# A helical minibinder against a fungal Tubby-domain protein

The surface covered by the binder was mostly β-strand, with hydrophobic side chains in the middle and charged residues and loops around the rim. It belonged to a Tubby C-terminal domain-containing protein from the fungus *Conidiobolus coronatus*. Every structure and outcome described here was computed, with binding judged from modelled interfaces and never measured.

Target sequence: MTAQFVYMVNTAEGIKSDKFIIRGPIDEVYKFQKSSWLKYNLLIDEDIEIVKVNRDTPLSYIYKLKILNNTNLINIKLYCKPFSNYKIVGSYRDETSSKDISWAWLPSNDNSGCFILTDNNNHSCNLVLARMCGLSLEDLDSGILCITQNVEEYLHLVILITSCLIWEIKS

Starting binder, 82 residues: MTAEELLRQLEESAREYERMLKSISSSSGTSSSRILRQILRHLKAAIALVKDMMADGESDETINELVREIFRQIARLLEEIN

The two are predicted to dock like this:
């Protein structure tokens, strides 16, 4: 049996800064906001900020992520270079362990609108960490993100926020 | 269930919600129609996801777990209507 962690994502209604409402696998609710040209947030329970996202300039393809509820996640960045895959880099470091993050969101199949998340440090190229579909399909303003049990739970917010950013960029 | 049977189940569910939306559209139920459209769009995203997983050779067991969780979350959306 393989557990899947499913996030159901919808376009938000109301004020323009609110982009997505997300329901997670334990029925928690997130809100993804674009608060300015350079700033995005992820909130839980309506108003508790848990992720901050910053760009240095409106032309930067680098999104700097701060996971507020886990200070062991260090220098997390999403690279959205044109005509390239979306790359996630950073590190996790605690008293006993150190792990480098080097992941990529890749198109899964031509014109499917689905993306798979793979680990560039793991030479087992068939290991899928996550999948996202929807929003980039015609007539969809809803999407699904699933994260496999191969991803530690403390990393789920990194995957969720990068999926939201990619969906917002492509919309 | 096989991935093929699950895909048929998802497609049948999507057709059912399409029929419900057509019926409500003629009677003007705005908030109910919004939630039903949301469910239909999730079902369509799920269909795309399952097809993608089948193309990658994912196991029936993995696809079953995903579809079960998707239906669980759809049931939660239906509770918001009631």
């Amino acid at each position: 049996m393989t557990a899947q962690f499913v996030y159901m994502v919808n376009t938000a209604e109301g004020i323009k800064s609110d982009k997505f409402i997300i329901r997670g696998p334990i029925d928690e609710v997130y809100k993804f906001q674009k608060s300015s040209w350079l700033k995005y947030n992820l909130l839980i329970d309506e108003d508790i900020e848990i992720v901050k996202v910053n760009r240095d300039t409106p032309l930067s393809y680098i999104y700097k992520l701060k996971i507020l509820n886990n200070t062991n996640l260090i220098n997390i960045k999403l690279y959205c270079k044109p005509f390239s895959n979306y790359k996630i880099v950073g590190s996790y470091r605690d008293e006993t362990s150190s792990k480098d993050i080097s992941w990529a969101w890749l198109p899964s199949n031509d014109n499917s609108g689905c993306f798979i998340l793979t680990d560039n440090n793991n030479h087992s190229c068939n290991l899928v960490l996550a999948r996202m579909c929807g929003l980039s399909l015609e007539d969809l303003d809803s999407g699904i993100l699933c994260i496999t049990q191969n991803v530690e739970e403390y990393l789920h917010l990194v995957i969720l926020i990068t999926s939201c950013l990619i969906w917002e960029i492509k919309s | 269930m096989t991935a093929e049977e699950l895909l048929r189940q998802l497609e049948e569910s999507a057709r059912e919600y399409e029929r419900m939306l057509k019926s409500i559209s003629s009677s003007s139920g705005t908030s109910s129609s919004r939630i039903l459209r949301q469910i239909l769009r999730h079902l369509k995203a799920a269909i795309a996801l399952v097809k993608d997983m089948m193309a990658d050779g994912e196991s029936d067991e993995t696809i079953n777990e995903l579809v079960r969780e998707i239906f669980r979350q759809i049931a939660r959306l239906l509770e918001e209507i009631n």

The binder laid its second and third helices across the target's Val6, Met8, Cys133, Ile144 and Cys146, and formed salt bridges with Arg23, Asp27, Arg131 and Asp141. Each mutant was compared with the parent, meaning the best design up to that point.

## The patch around target Arg131

The first change was Asp56Asn, at the end of binder helix 2, where the aspartate formed a salt bridge with target Arg131. Predicted binding was essentially unchanged, and the parent was kept. The asparagine only grazed target Ser108 and Arg131, while binder Glu58 came to rest against the arginine. The salt bridge appeared dispensable, perhaps because other acidic binder residues lay nearby.

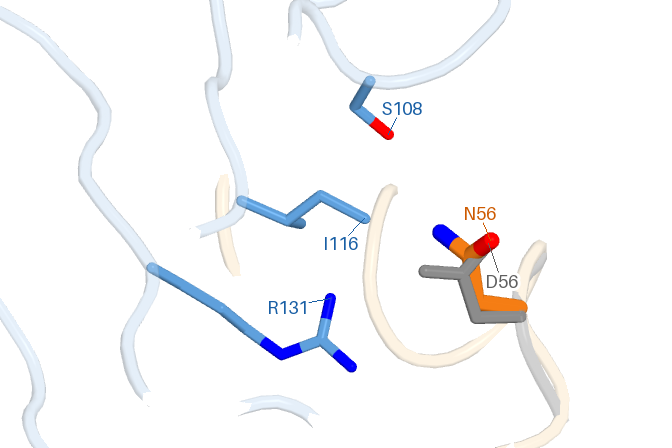
Asp56Asn beside target Ser108, Ile116 and Arg131, with the old side chain gray, the new one orange and target residues blue. Only one of the repeated predictions is pictured each time, with dashes for its possible hydrogen bonds; the text follows the consensus of the predictions, so the two can differ.

Leu49Gln altered a helix 2 residue that lay against target Arg131, Cys133 and Cys146. The change was computed to be unfavorable and was dropped. Glutamine made hydrogen bonds to the backbone of target Arg131 and Ile144 and still touched Cys133, but no longer reached Cys146. A buried amide must give up its water, and the new bonds probably did not repay that cost.

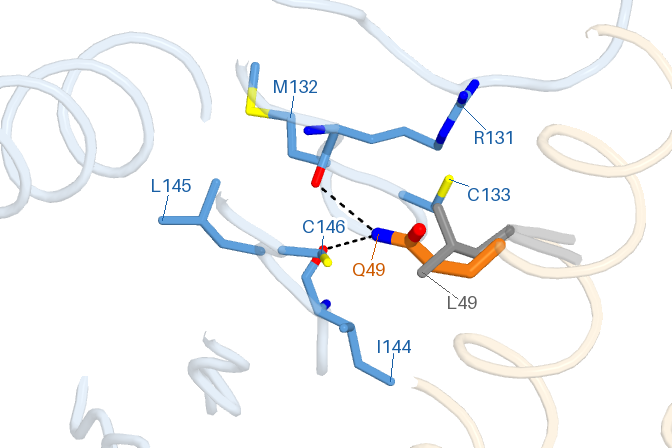
Leu49Gln with target Arg131, Cys133, Ile144 and Cys146.

Asp56Glu lengthened the binder's salt-bridge partner of target Arg131 by one methylene. Predicted binding was weaker, so aspartate stayed. The glutamate hydrogen-bonded to target Ser108 instead, and contacts from binder His42 to target Ser142 and from binder Leu49 to target Cys146 disappeared. Since asparagine had been tolerated without the bridge, the extra length was the likelier problem.

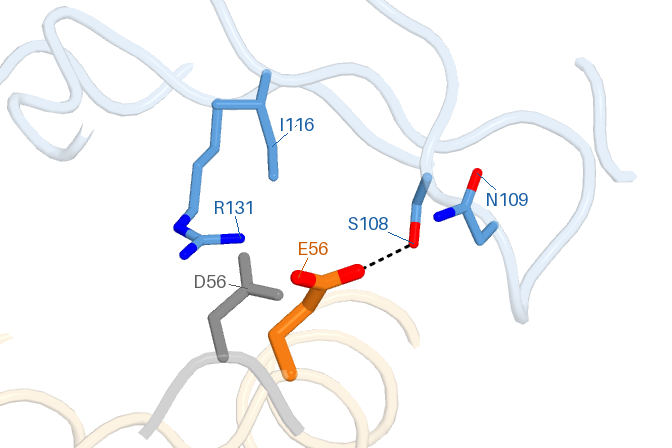
Asp56Glu near target Ser108, Asn109 and Arg131.

## Helix 2 and its neighbors on helix 3

His42Trp enlarged a helix 2 ring that rested on target Met8 and Ser142. The result was neither a predicted gain nor a loss, and histidine was retained. Tryptophan kept both contacts, reached target Asn10 and hydrogen-bonded to the backbone of Val9. The site apparently had room for a larger ring but did not reward it.

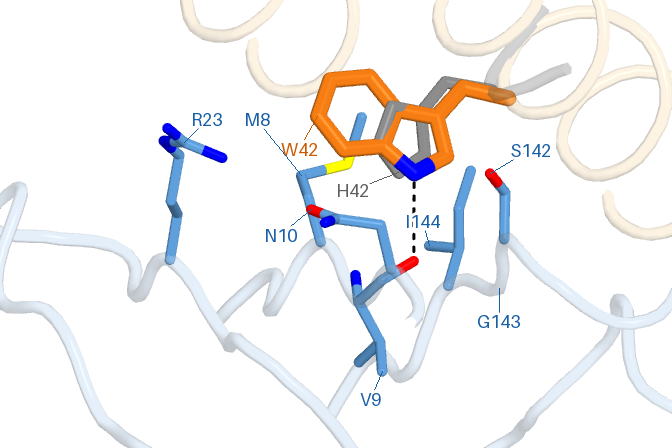
His42Trp among target Met8, Val9, Asn10 and Ser142.

The next mutant combined Gln38Ala and Arg41Tyr in helix 2. The glutamine had touched target Asn10, and the arginine had lain against target Leu140 and Asp141, forming a salt bridge with the latter. Together the changes were computed to be neutral, and neither was kept. Alanine scarcely reached target Asn10 and Ser142, while tyrosine covered Leu140 and Asp141 without the charge pairing. Neither original side chain seemed essential, although opposing effects could have cancelled.

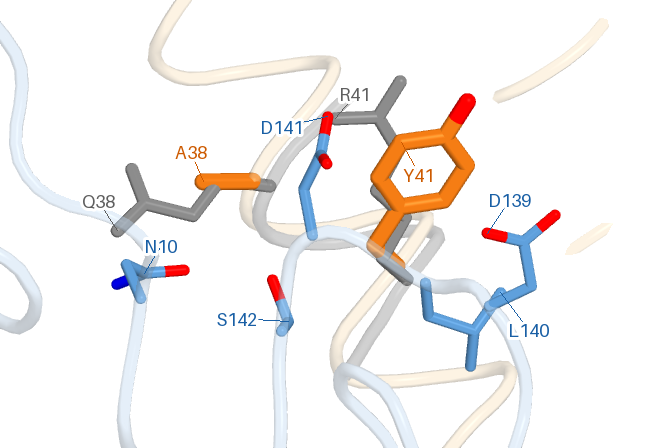
Gln38Ala and Arg41Tyr with target Asn10, Leu140, Asp141 and Ser142.

Asp52Ser in helix 2 came with Gln73His in helix 3. The aspartate had engaged target Ser108 by a hydrogen bond, Cys114 by packing and Arg131 by a salt bridge. The glutamine had touched target Met8 and hydrogen-bonded to the backbone of Val6. This mutant gave a predicted gain and became the parent.

Ser52 stayed against target Cys114, and its backbone hydrogen-bonded to target Asp110. His73 preserved the backbone bond and lay against target Val6, Met8 and Arg23. Removing an acid near Asp110 may have eased repulsion, or the ring may have covered the strands better, but the two contributions could not be separated.

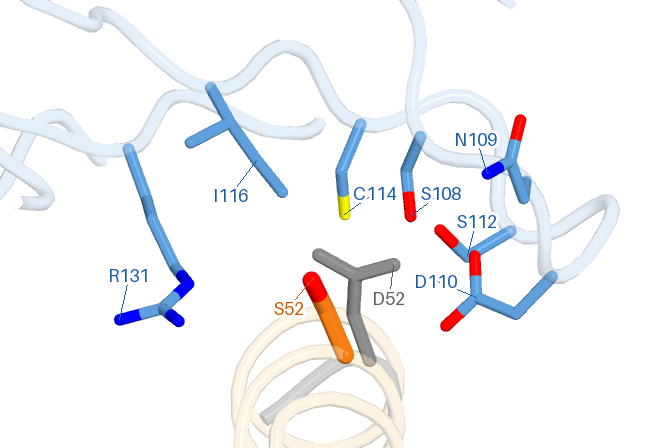
Asp52Ser with target Ser108, Asp110, Cys114 and Arg131.

Arg41Asn shortened a helix 2 side chain that, in the new parent, only brushed target Leu140, Asp141 and Ser142. The change was computed to be favorable and was carried forward. Asparagine settled against Leu140 and hydrogen-bonded to Asp141, and binder Lys44 also met Leu140. A compact amide probably fitted this loop more closely than a long, flexible arginine.

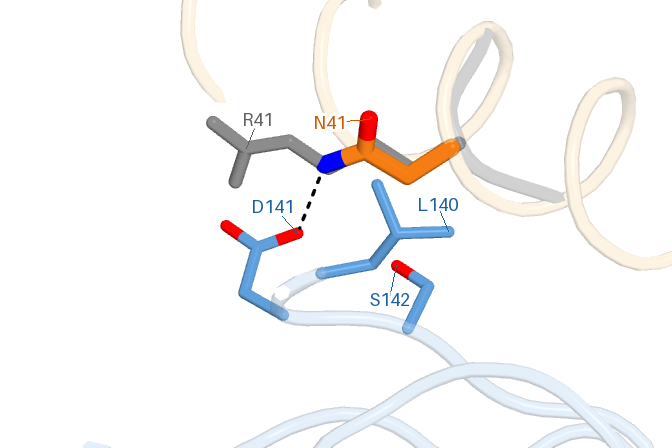
Arg41Asn beside target Leu140, Asp141 and Ser142.

Asn41Ser was then paired with Leu49Phe. The asparagine had held target Leu140 and Asp141, and the leucine now rested on target Arg131, Cys133 and Ile144. A large predicted loss followed, and both changes were discarded. Serine left Leu140 and made hydrogen bonds to target Ser142 and the Asp141 backbone, while phenylalanine kept the leucine's partners and added target Cys146. The ring may have been too bulky, or the serine too short to cover the loop; the contacts alone did not explain so steep a drop.

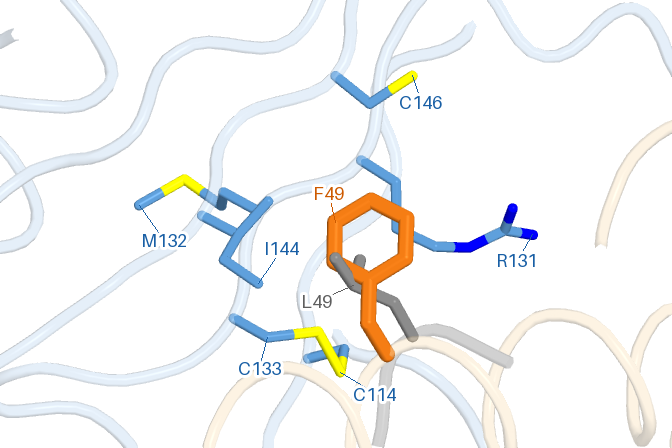
Leu49Phe among target Cys114, Arg131, Cys133, Ile144 and Cys146.

Another mutant carried Ala48Leu in helix 2 and Ile70Glu in helix 3. The alanine had touched target Ser112 and Cys133, and the isoleucine had touched target Ile144. Predicted binding weakened, leaving the parent in place. Leu48 reached target Glu138 instead, Glu70 remained against Ile144, and binder Asn41 lost its hold on the target loop. A carboxylate on a hydrophobic surface was a plausible cause, as was extra bulk at position 48.

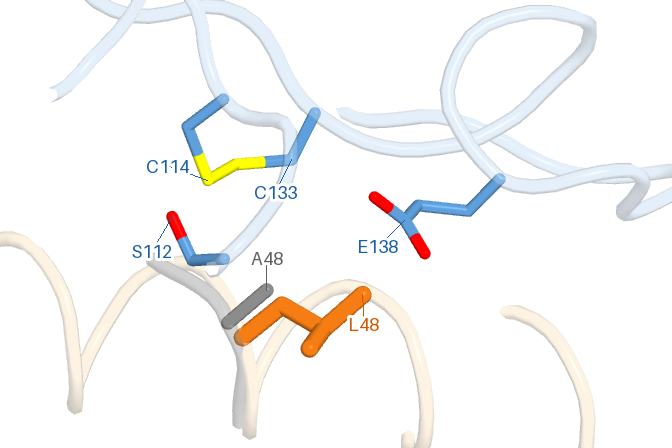
Ala48Leu with target Ser112, Cys114, Cys133 and Glu138.

## The rim and the central strands

Asp56Thr again replaced the binder aspartate that paired with target Arg131. It made no appreciable difference to predicted binding and was not adopted. Threonine offered the arginine a hydrogen bond. Together with the asparagine and glutamate mutants, this suggested that a short polar side chain mattered more here than a negative charge.

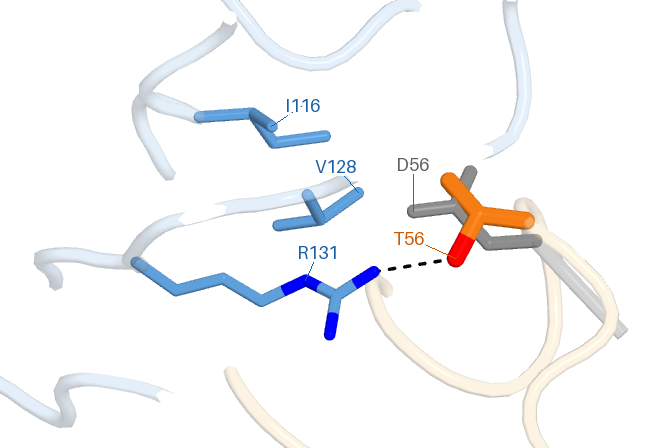
Asp56Thr near target Ile116, Val128 and Arg131.

Arg37Gln and Ala46Val changed two helix 2 residues that made only glancing contact, with target Asp141 and Ile144 respectively. The pair was expected to hurt binding and was set aside. Gln37 had no lasting target contact, and Val46 still only grazed Ile144. Elsewhere, binder Gln38 left target Asn10 and binder His42 left target Met8, while helix 3 contacts shifted. The β-branched valine may have disturbed the seating of the helices, or a useful attraction to Asp141 may have been lost.

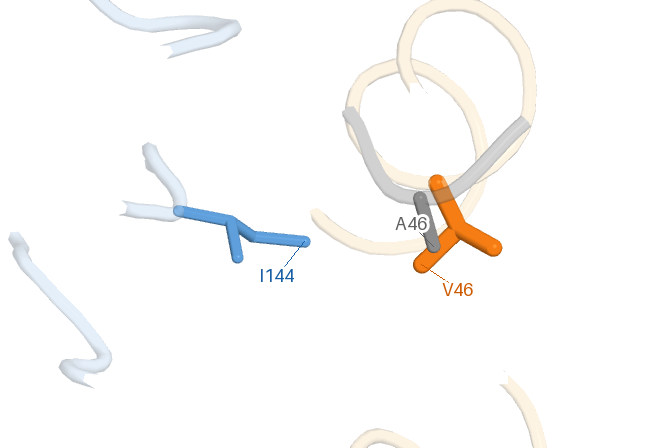
Ala46Val next to target Ile144.

Glu69Arg reversed the charge of a helix 3 residue lying on target Val6. The computed effect was unfavorable, and glutamate remained. Arginine kept the Val6 contact, touched target Gln4 and hydrogen-bonded to its backbone. These added contacts gave no clear reason for the loss.

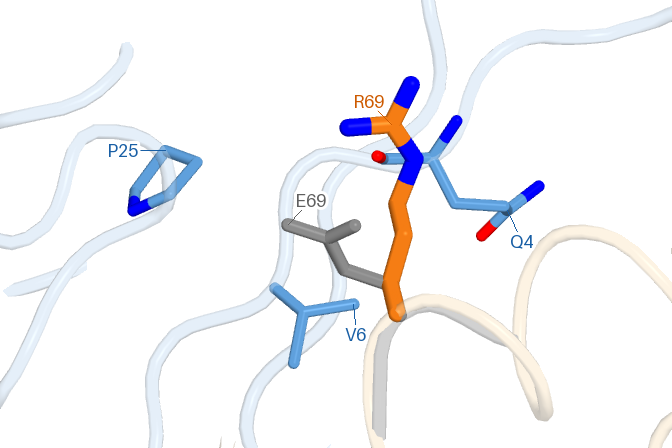
Glu69Arg with target Gln4, Val6 and Pro25.

Gln38Glu and His42Asp placed two acids on successive turns of helix 2. In the parent, the glutamine touched target Asn10, while the histidine hydrogen-bonded to Asn10 and rested on target Met8 and Ser142. Predicted binding was far weaker, and the mutant was rejected.

Glu38 hydrogen-bonded to Asn10, and Asp42 hydrogen-bonded to Ser142 while still touching Met8, but binder Asn41 let go of target Leu140 and Asp141. Both acids may have been repelled by Asp141. Trading a ring for a charge against Met8 was probably also costly, which would agree with the tolerance of tryptophan there.

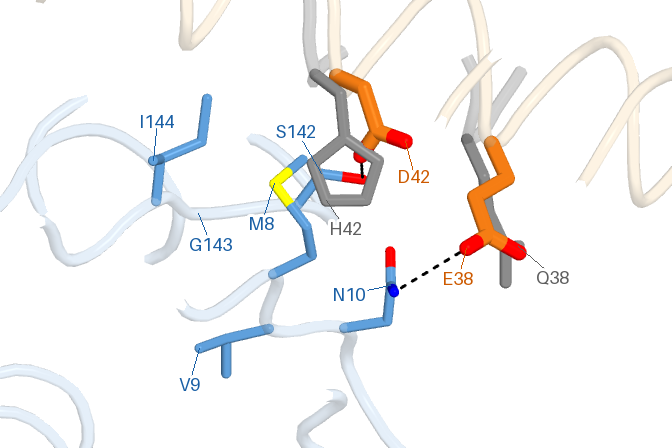
Gln38Glu and His42Asp among target Met8, Asn10, Ser142 and Ile144.

## Helix 1 and helix 3

Gln9Arg lay in binder helix 1, where the glutamine had no persistent contact with the target. Predicted binding was stronger, and the mutant became the parent. The arginine made no such contact either, so the interface did not explain the gain. An effect on the binder's own fold or overall charge was possible.

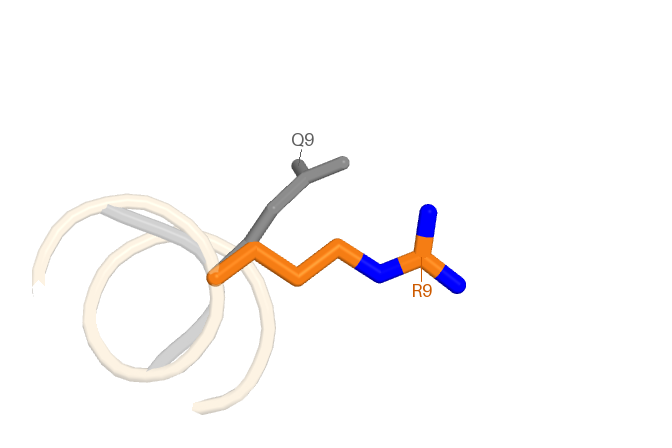
Gln9Arg, with no target residue near enough to be drawn.

Leu66Phe and Leu77Arg were made together in helix 3. Leu66 had rested on target Cys146, whereas Leu77 had no regular partner on the target. The combination was computed to be favorable and was kept.

Phe66 spanned target Val6, Ile144 and Cys146, and binder Gln38 and His42 gained hydrogen bonds at target Ser142 and Gly143 respectively. Arg77 lay against target Arg23, bringing like charges close. Fuller coverage of the hydrophobic strands by the ring was the more obvious explanation, although neither change was tested alone.

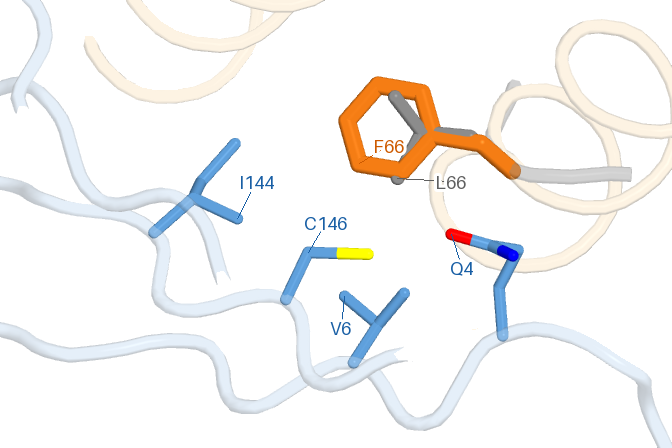
Leu66Phe with target Gln4, Val6, Ile144 and Cys146.

## The interface as a whole

That mutant was the best design overall, carrying Gln9Arg, Arg41Asn, Asp52Ser, Leu66Phe, Gln73His and Leu77Arg. Its interface was modelled with confidence, and its predicted binding was far stronger than that of the starting binder.

Final binder: MTAEELLRRLEESAREYERMLKSISSSSGTSSSRILRQILNHLKAAIALVKSMMADGESDETINEFVREIFRHIARRLEEIN

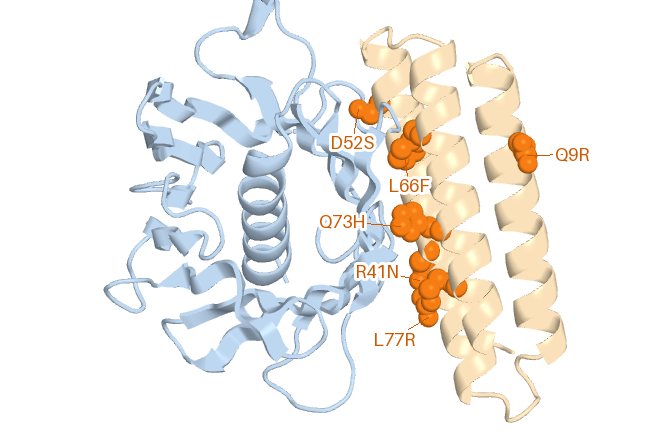
The whole final complex, with the target pale blue, the binder pale orange and side chains that differ from the start as orange spheres.

The predictions favored hydrophobic cover over the target's central strands. Binder Ala45 and Leu49 covered target Cys133 and Ile144, while Phe66 and Ile70 together covered Val6, Met8, Ile144 and Cys146. Rings suited the surface around target Met8, with histidine or tryptophan at binder position 42 and histidine at 73, though His73 and Phe66 each arrived with a second change.

At the rim, the predictions favored short polar side chains: asparagine at binder position 41 against target Leu140 and Asp141, serine at 52 (adopted with His73) near target Asp110, and aspartate, asparagine or threonine at 56 beside target Arg131. Binder Glu58, Arg72, Arg76 and Glu80 kept their salt bridges to target Arg131, Asp27 and Arg23, but their value went untested.

The predictions argued against glutamine at binder position 49, glutamate at 56 and arginine at 69. On the evidence of paired changes only, they also discouraged acids at 38, 42 and 70, extra bulk at 46, 48 and 49, serine at 41 and glutamine at 37. Added hydrogen bonds alone were a poor guide, and the predictions generally favored side chains whose size and polarity matched the surface beneath them.